The target is Prp, a ribosomal processing cysteine protease from Spirochaetaceae. The binding site lies mainly on its helices, where a nonpolar surface is bordered by charged side chains. The binding partner is a 94-residue minibinder that meets this surface with its second and third helices. All structures and binding effects here come from computation, with no experimental measurement behind them.

Target sequence, possibly one domain of the protein: MIRIVLTFRDSGQLQTLTSRGHANRTTNLPSEACAAVSVLLRTAARLFSHTDGLSIVGKADKPGHLELDVKDVPTQHQEWFRGAVDMLMLGLRDLQEEYPDSIQIRTDVRKR

Starting binder: QSFDEFSDLEELIRAVEEAIKKLKKILKKDDDDDDDDDWFKIYLRAAYKVLERLLKHVKKASENKEMSDRKLRYQFRFLYALLKDVILDFSFFH

Predicted complex (target, then binder):
């Protein structure tokens, strides 16, 4: 089971993304669901890290763990950042629909 | 700044579509080896599936005029980043 939790600020901006339980830790049989989630999350992390002025702290210190903490999104990047997150969410929800027993997605709105 | 080379939204869309076709060709060349132990092949197949579905969503939204051209440009920018990381860079290394 892959558990993905996204938290959003009141403004609608992504604050945190946590992914746990990448089942591709099995040595011989990576699931297609795990690979697809990894594609989306790794690409999003790389895209964000290549964007000047975007302040994101990431942690991937354990197998099957990914954490992103969005500290600051400069004004000139806010629209495209929302567009990128919208695309990420669309991809993750498509994957949940295809692999409902393997992928769980929860979205929360954090206070201030 | 490679994104600025696509100053025309239609040019960006064509670049994304052409890159997805290249990924499909790469997957067909590797089909002779039906080996599920290959992490790289499994990763490429997953990437193609994700990218094709996302492209369908964005094109449908464009056809239905559900997004502004500015938002569409950001959506295709994300798709191009996916393709660049998966196909162009990984294919070069592998």
């Amino acid at each position: 089971m892959i558990r993905i939790v996204l938290t959003f600020r009141d403004s609608g901006q992504l604050q945190t993304l946590t992914s746990r339980g990448h089942a591709n830790r099995t040595t011989n049989l990576p699931s297609e669901a795990c690979a697809a989630v990894s594609v989306l999350l790794r690409t999003a992390a790389r895209l964000f890290s290549h964007t000047d002025g975007l302040s994101i702290v990431g942690k991937a210190d354990k197998p099957g763990h990914l954490e992103l903490d969005v500290k600051d999104v400069p004004t000139q990047h806010q629209e495209w950042f929302r567009g990128a997150v919208d695309m990420l969410m669309l991809g993750l929800r498509d994957l949940q629909e295809e692999y409902p027993d393997s992928i769980q997605i929860r979205t929360d709105v954090r206070k201030r | 700044q490679s994104f600025d080379e696509f100053s025309d939204l239609e040019e960006l869309i064509r670049a994304v579509e052409e890159a997805i076709k290249k990924l499909k060709k790469i997957l067909k060349k590797d089909d002779d080896d039906d080996d599920d132990d290959d992490w790289f092949k499994i990763y490429l197949r997953a990437a193609y599936k994700v990218l094709e579905r996302l492209l369908k969503h964005v094109k449908k939204a464009s056809e239905n005029k559900e997004m502004s051209d500015r938002k569409l440009r950001y959506q295709f920018r994300f798709l191009y980043a996916l393709l660049k990381d998966v196909i162009l860079d990984f294919s070069f290394f592998h």

Every replacement is made in the binder, and each trial is compared with the parent sequence, the best design up to that point.

Problem: Trp39, in the second helix, rests against target Pro30. What does Trp39Phe do?

Solution: Predicted binding is essentially unchanged. The smaller ring makes no steady contact, while binder Asp85 picks up target Thr43. The proline contact seems dispensable, but the parent sequence stays.

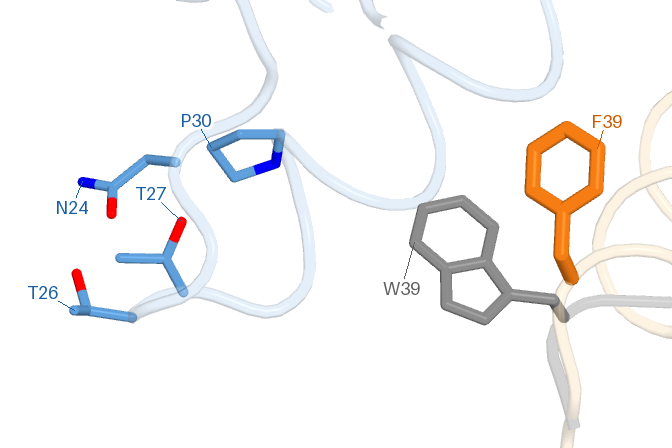
Trp39Phe near target Thr27 and Pro30, with the old side chain gray, the new one orange and target residues blue. Each close-up shows one of several predicted models, with close polar atoms joined by dashes; only those that persist from model to model count as bonds in the text.

Problem: In the second helix, Tyr43 and Ala47 touch target Val39, and Leu54 lies on target Met87, Leu90 and Gly91. In the third, Asp85 pairs with target Arg46. How does Tyr43Val + Ala47Gly + Leu54Arg + Asp85Glu fare?

Solution: Predicted binding is greatly reduced, and the binder finds no reliable placement. Glycine may loosen the helix, and arginine puts a charge on a nonpolar patch, but the four effects cannot be separated.

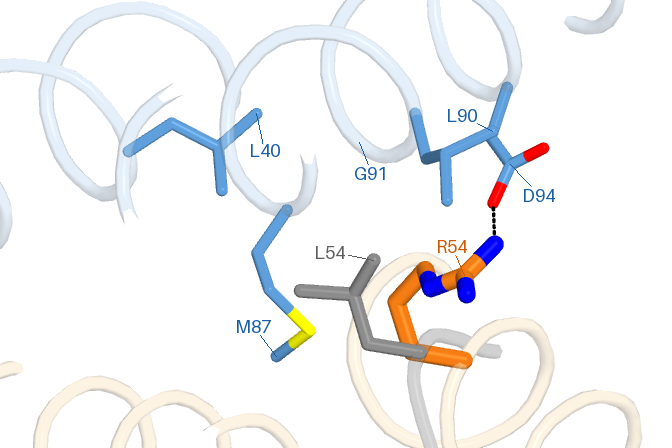
Leu54Arg with target Met87, Leu90, Gly91 and Asp94.

Problem: What happens if Asp85Glu alone lengthens the acid that pairs with target Arg46?

Solution: It is predicted to strengthen binding and is carried forward. Glu85 keeps the salt bridge and also packs against target Thr43 and Leu47, probably thanks to its extra methylene group. Binder Asp89 now pairs with that arginine too.

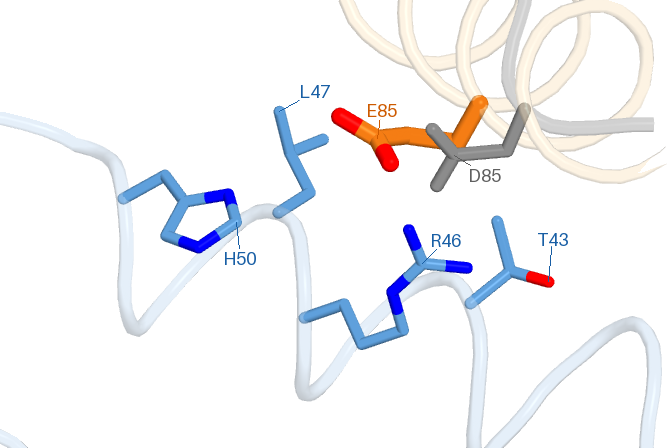
Asp85Glu with target Thr43, Arg46, Leu47 and His50.

Problem: Ala46 touches target Ala35 and Ala36, Ala47 touches target Val39, and both Leu54 and third-helix Leu79 reach target Met87. What follows from Ala46Tyr + Ala47Ile + Leu54Tyr + Leu79Phe?

Solution: The set is predicted to be very harmful, leaving no trustworthy model of the complex. All four side chains grow, so together they may hold the helices too far apart.

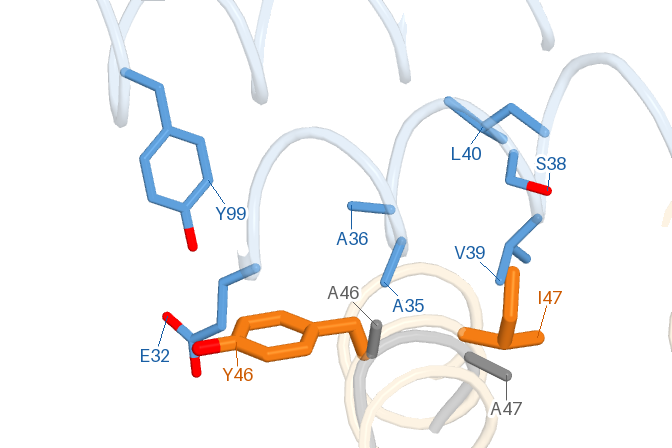
Ala46Tyr + Ala47Ile laid onto the parent's pose, near target Ala35, Ala36 and Val39.

Problem: Second-helix His57 touches target Leu90 and hydrogen-bonds to target Asp94. In the third helix, Phe78 sits among target Ala44, Leu47, Phe48, Ala84, Met87 and Leu88, while the binder's own Leu88 has no steady partner. What does His57Arg + Phe78Trp + Leu88Phe bring?

Solution: Predicted binding is reduced. Arg57 forms a salt bridge with target Asp94, Trp78 trades target Phe48 for Trp80, and Phe88 stays unengaged. The larger indole may fit the pocket less well, though the contacts reveal no clear cause.

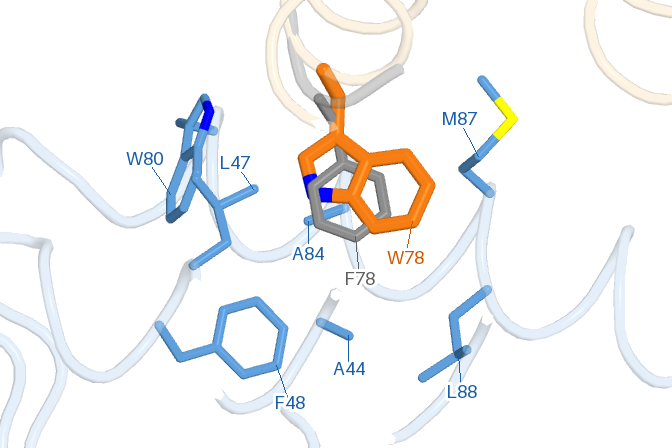
Phe78Trp among target Ala44, Leu47, Phe48, Trp80 and Met87.

Problem: Second-helix Val50 nestles against target Ala36, Leu40 and Leu95, and third-helix Ala81 against target Leu47. With His57 beside target Asp94 and Phe78 in its pocket, what is the effect of Val50Glu + His57Tyr + Phe78Met + Ala81Leu?

Solution: It is predicted to weaken binding severely, and no dependable bound arrangement emerges. Burying a glutamate among nonpolar residues is one plausible cost, and losing the ring at position 78 is another.

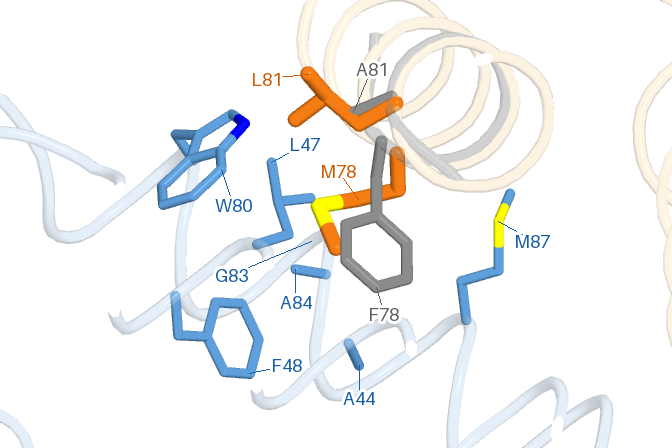
Phe78Met + Ala81Leu laid onto the parent's pose, near target Leu47, Ala84 and Met87.

Problem: Ile42, in the second helix, touches only target Pro30. Does the isomer swap Ile42Leu matter?

Solution: Predicted binding is improved, giving a new parent sequence. Leu42 reaches target Ser31, Glu32 and Ala35 as well as Pro30. Leucine branches farther from the backbone, which may suit this edge of the site, and it generally favors helices.

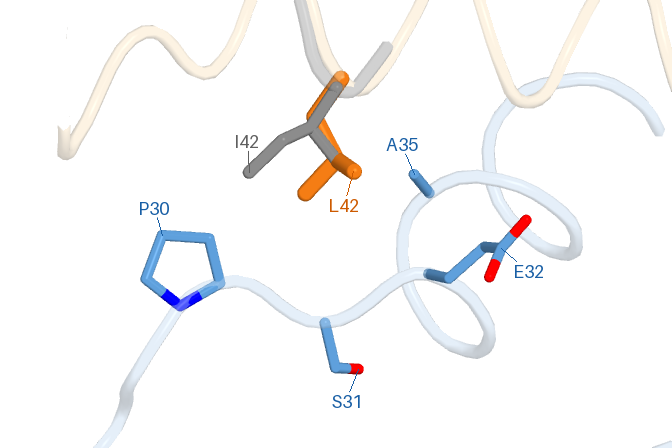
Ile42Leu with target Pro30, Ser31, Glu32 and Ala35.

Problem: The methyl group of Ala81 meets target Leu47. What happens when Ala81Gly removes it?

Solution: The replacement is predicted to be harmless, though it is not kept. Glycine only grazes the leucine, and binder Glu85 gains a hydrogen bond to target His50. The methyl contact may contribute little, or its loss may be offset.

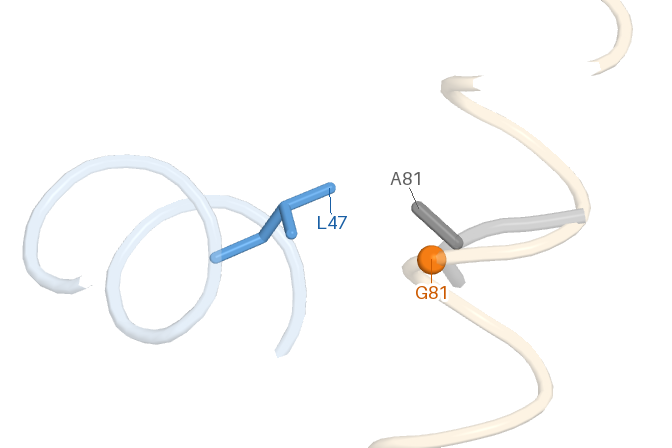
Ala81Gly beside target Leu47.

Problem: Val50 contacts target Ala36, Leu40 and Leu95, while third-helix Lys71 and Lys84 have no steady partners in this parent sequence. How does Val50Ile + Lys71Tyr + Lys84Glu perform?

Solution: The combination is predicted to be helpful, and all three replacements are kept. Ile50 adds target Val39 to its neighbors. Tyr71 lies against target Arg82 and Gly83 and hydrogen-bonds to target Asp86, while Glu84 just brushes target Arg46. Fuller packing and a better charge match may both contribute.

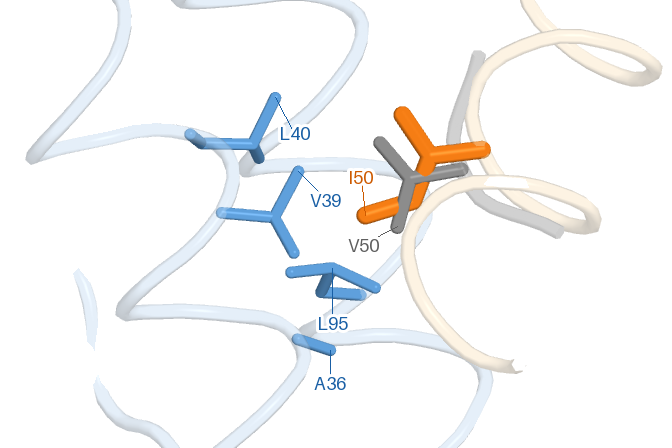
Val50Ile with target Ala36, Val39, Leu40 and Leu95.

Problem: Leu42 now rests on target Pro30 and Glu32. What does Leu42Tyr change?

Solution: It is predicted to weaken binding. Tyr42 touches target Ser31 and Glu32 but loses Pro30. A rigid ring may follow this surface less well than leucine does.

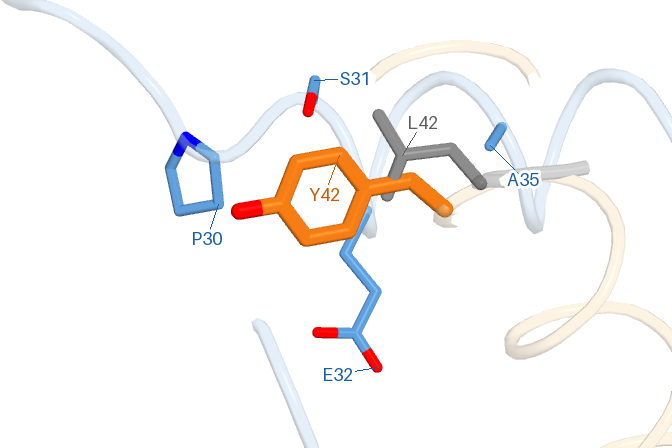
Leu42Tyr with target Pro30, Ser31, Glu32 and Ala35.

Problem: Second-helix Val58 skims target Met87, and Glu84 skims target Arg46. Third-helix Gln75 lies on target Gly83, Asp86 and Met87, next to Phe78 in its pocket. What comes of Val58Ile + Gln75Glu + Phe78Asn + Glu84Asp?

Solution: Predicted binding is sharply reduced, and the binder's position becomes uncertain. Asparagine would leave the nonpolar pocket poorly filled, and Glu75 could repel target Asp86, but neither is tested alone.

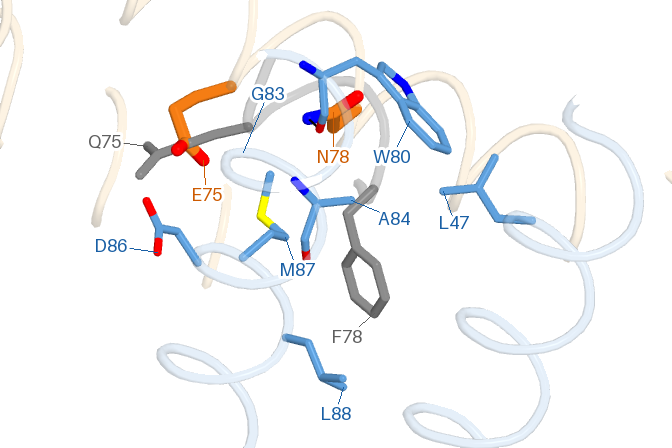
Phe78Asn + Gln75Glu with target Leu47, Ala84, Asp86 and Met87.

Problem: Asp38, in a binder loop, has no steady contact. Tyr43 lies on target Ser38, Val39 and Arg42, hydrogen-bonding to the last. In the third helix, Arg77 touches target Trp80, and Leu82 touches target Val39 and Thr43. What does Asp38Ser + Tyr43Val + Arg77Ser + Leu82Val do?

Solution: Predicted binding is improved, and this becomes the parent sequence. Ser38 stays unengaged, Val43 makes only glancing contacts, and Val82 keeps target Thr43. Ser77 hydrogen-bonds to target Trp80, and binder Leu88 now meets target Arg46. Smaller side chains may let the helices settle better, though no single replacement can take the credit.

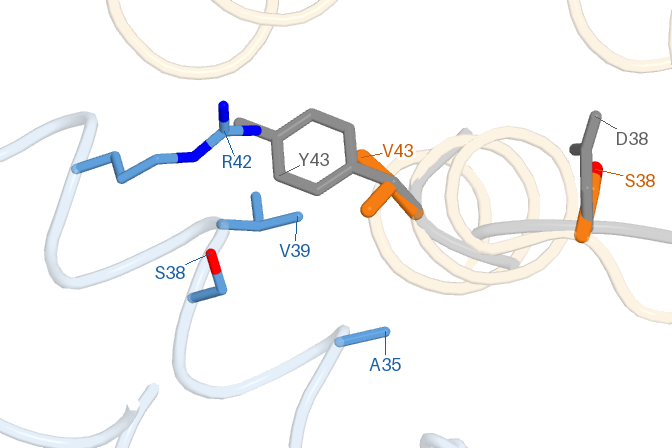
Tyr43Val + Asp38Ser near target Ala35, Ser38, Val39 and Arg42.

Problem: Binder Leu88 leans on target Arg46. How does Leu88Lys affect the complex?

Solution: It is predicted to be strongly harmful. The lysine places its positive charge close to the arginine's, so repulsion probably takes the place of useful packing.

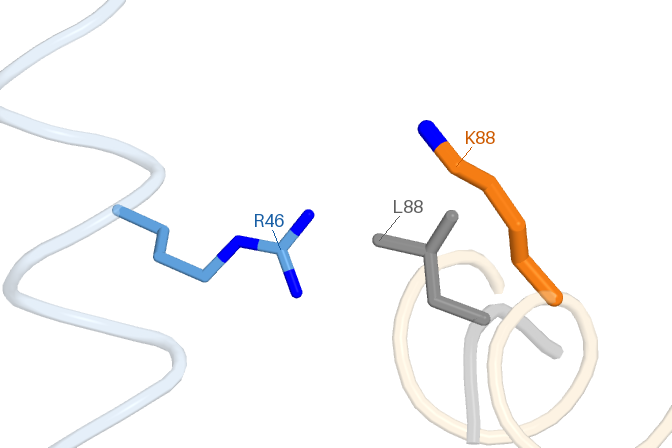
Leu88Lys beside target Arg46.

Problem: His57 now touches only target Leu90. What is the result of His57Tyr by itself?

Solution: Predicted binding is about unchanged, so histidine stays. Tyr57 reaches target Met87 as well as Leu90, but the extra contact brings no evident gain.

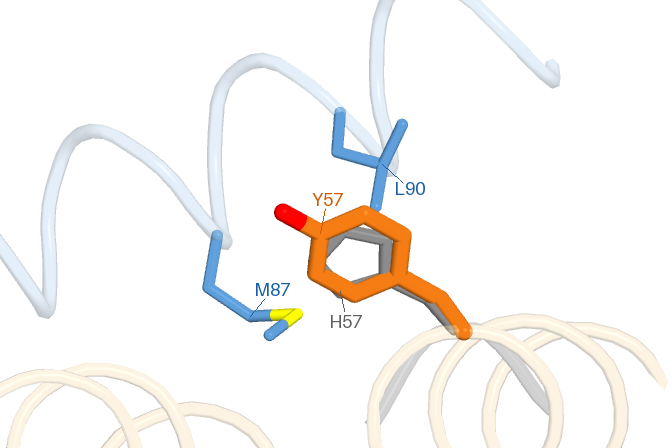
His57Tyr with target Met87 and Leu90.

Problem: Leu54 covers target Met87 and Leu90. What follows from Leu54Ser?

Solution: The replacement is predicted to be harmless, and the parent sequence stands. Ser54 keeps target Met87 and loses Leu90. Leucine therefore seems unnecessary here, and any trouble from the earlier arginine and tyrosine may have come from bulk or charge.

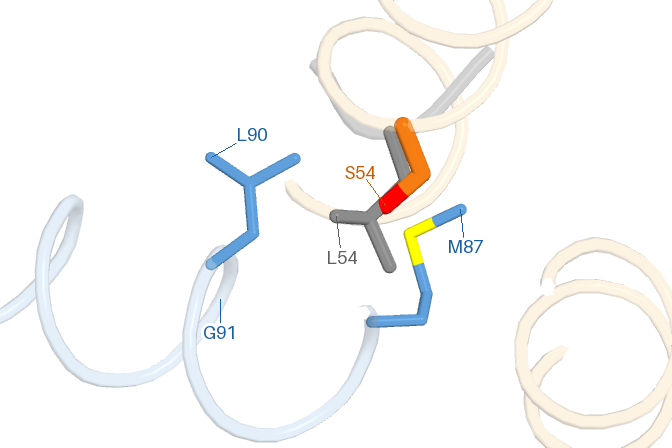
Leu54Ser with target Met87, Leu90 and Gly91.

Problem: Along the third helix, Gln75 lies on target Gly83, Asp86 and Met87, Phe78 fills its pocket, Ala81 touches target Leu47, and Asp89 pairs with target Arg42. What about Gln75Asn + Phe78Asp + Ala81His + Asp89His?

Solution: The set is predicted to weaken binding greatly, with no credible docked structure. Burying aspartate in the pocket is a likely cost, perhaps compounded by crowding at position 81 and a lost salt bridge.

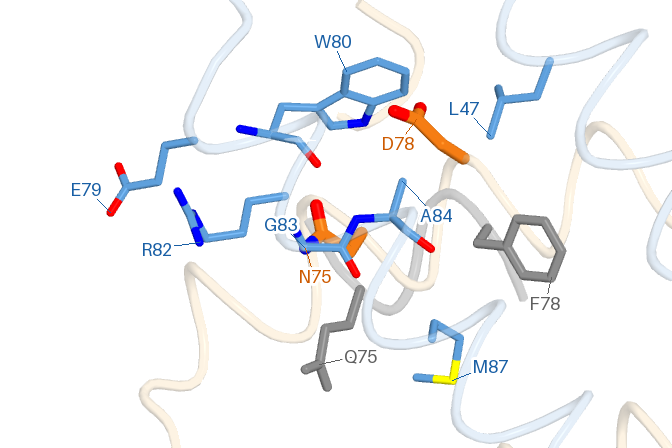
Phe78Asp + Gln75Asn laid onto the parent's pose, near target Leu47, Gly83, Ala84 and Met87.

The best design overall carries Asp38Ser + Ile42Leu + Tyr43Val + Val50Ile + Lys71Tyr + Arg77Ser + Leu82Val + Lys84Glu + Asp85Glu. Its interface is modelled with confidence, and its predicted binding is greatly improved over the start.

Final binder: QSFDEFSDLEELIRAVEEAIKKLKKILKKDDDDDDDDSWFKLVLRAAYKILERLLKHVKKASENKEMSDRYLRYQFSFLYAVLEEVILDFSFFH

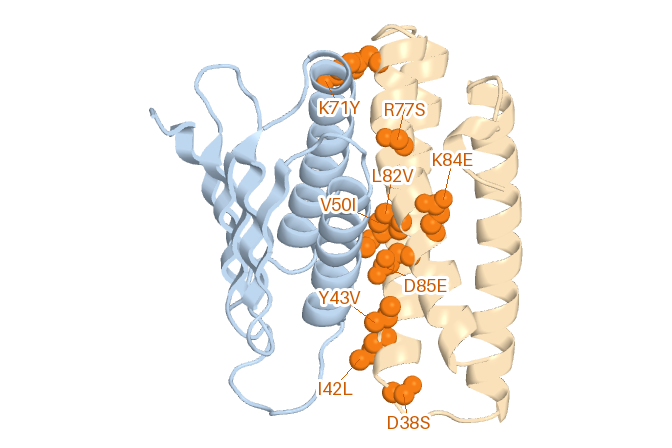
The final complex, with the target pale blue, the binder pale orange and side chains that differ from the start as orange spheres.

Against this target, the predictions favor a closely fitted nonpolar center. Binder Phe78 fills the pocket around target Ala44, Leu47, Ala84 and Met87, and Ile50 covers target Ala36, Val39 and Leu40. Every variant lacking Phe78 has reduced predicted binding, although each carries other replacements. With the same caveat, the predictions favor small side chains at binder positions 46, 47 and 81. Positions 54 and 57 allow some variation.

At the edges, they favor leucine at binder position 42 and glutamate at 85. In the final model, binder Glu85 and Asp89 pair with target Arg42, binder Lys49 and Arg53 with target Glu98, and binder Arg70 with target Glu79. Binder Tyr71 and Ser77 add hydrogen bonds to target Asp86 and Trp80. The predictions argue against tyrosine at binder position 42, lysine facing target Arg46 and, less directly, buried charges or extra bulk where the helices sit close together.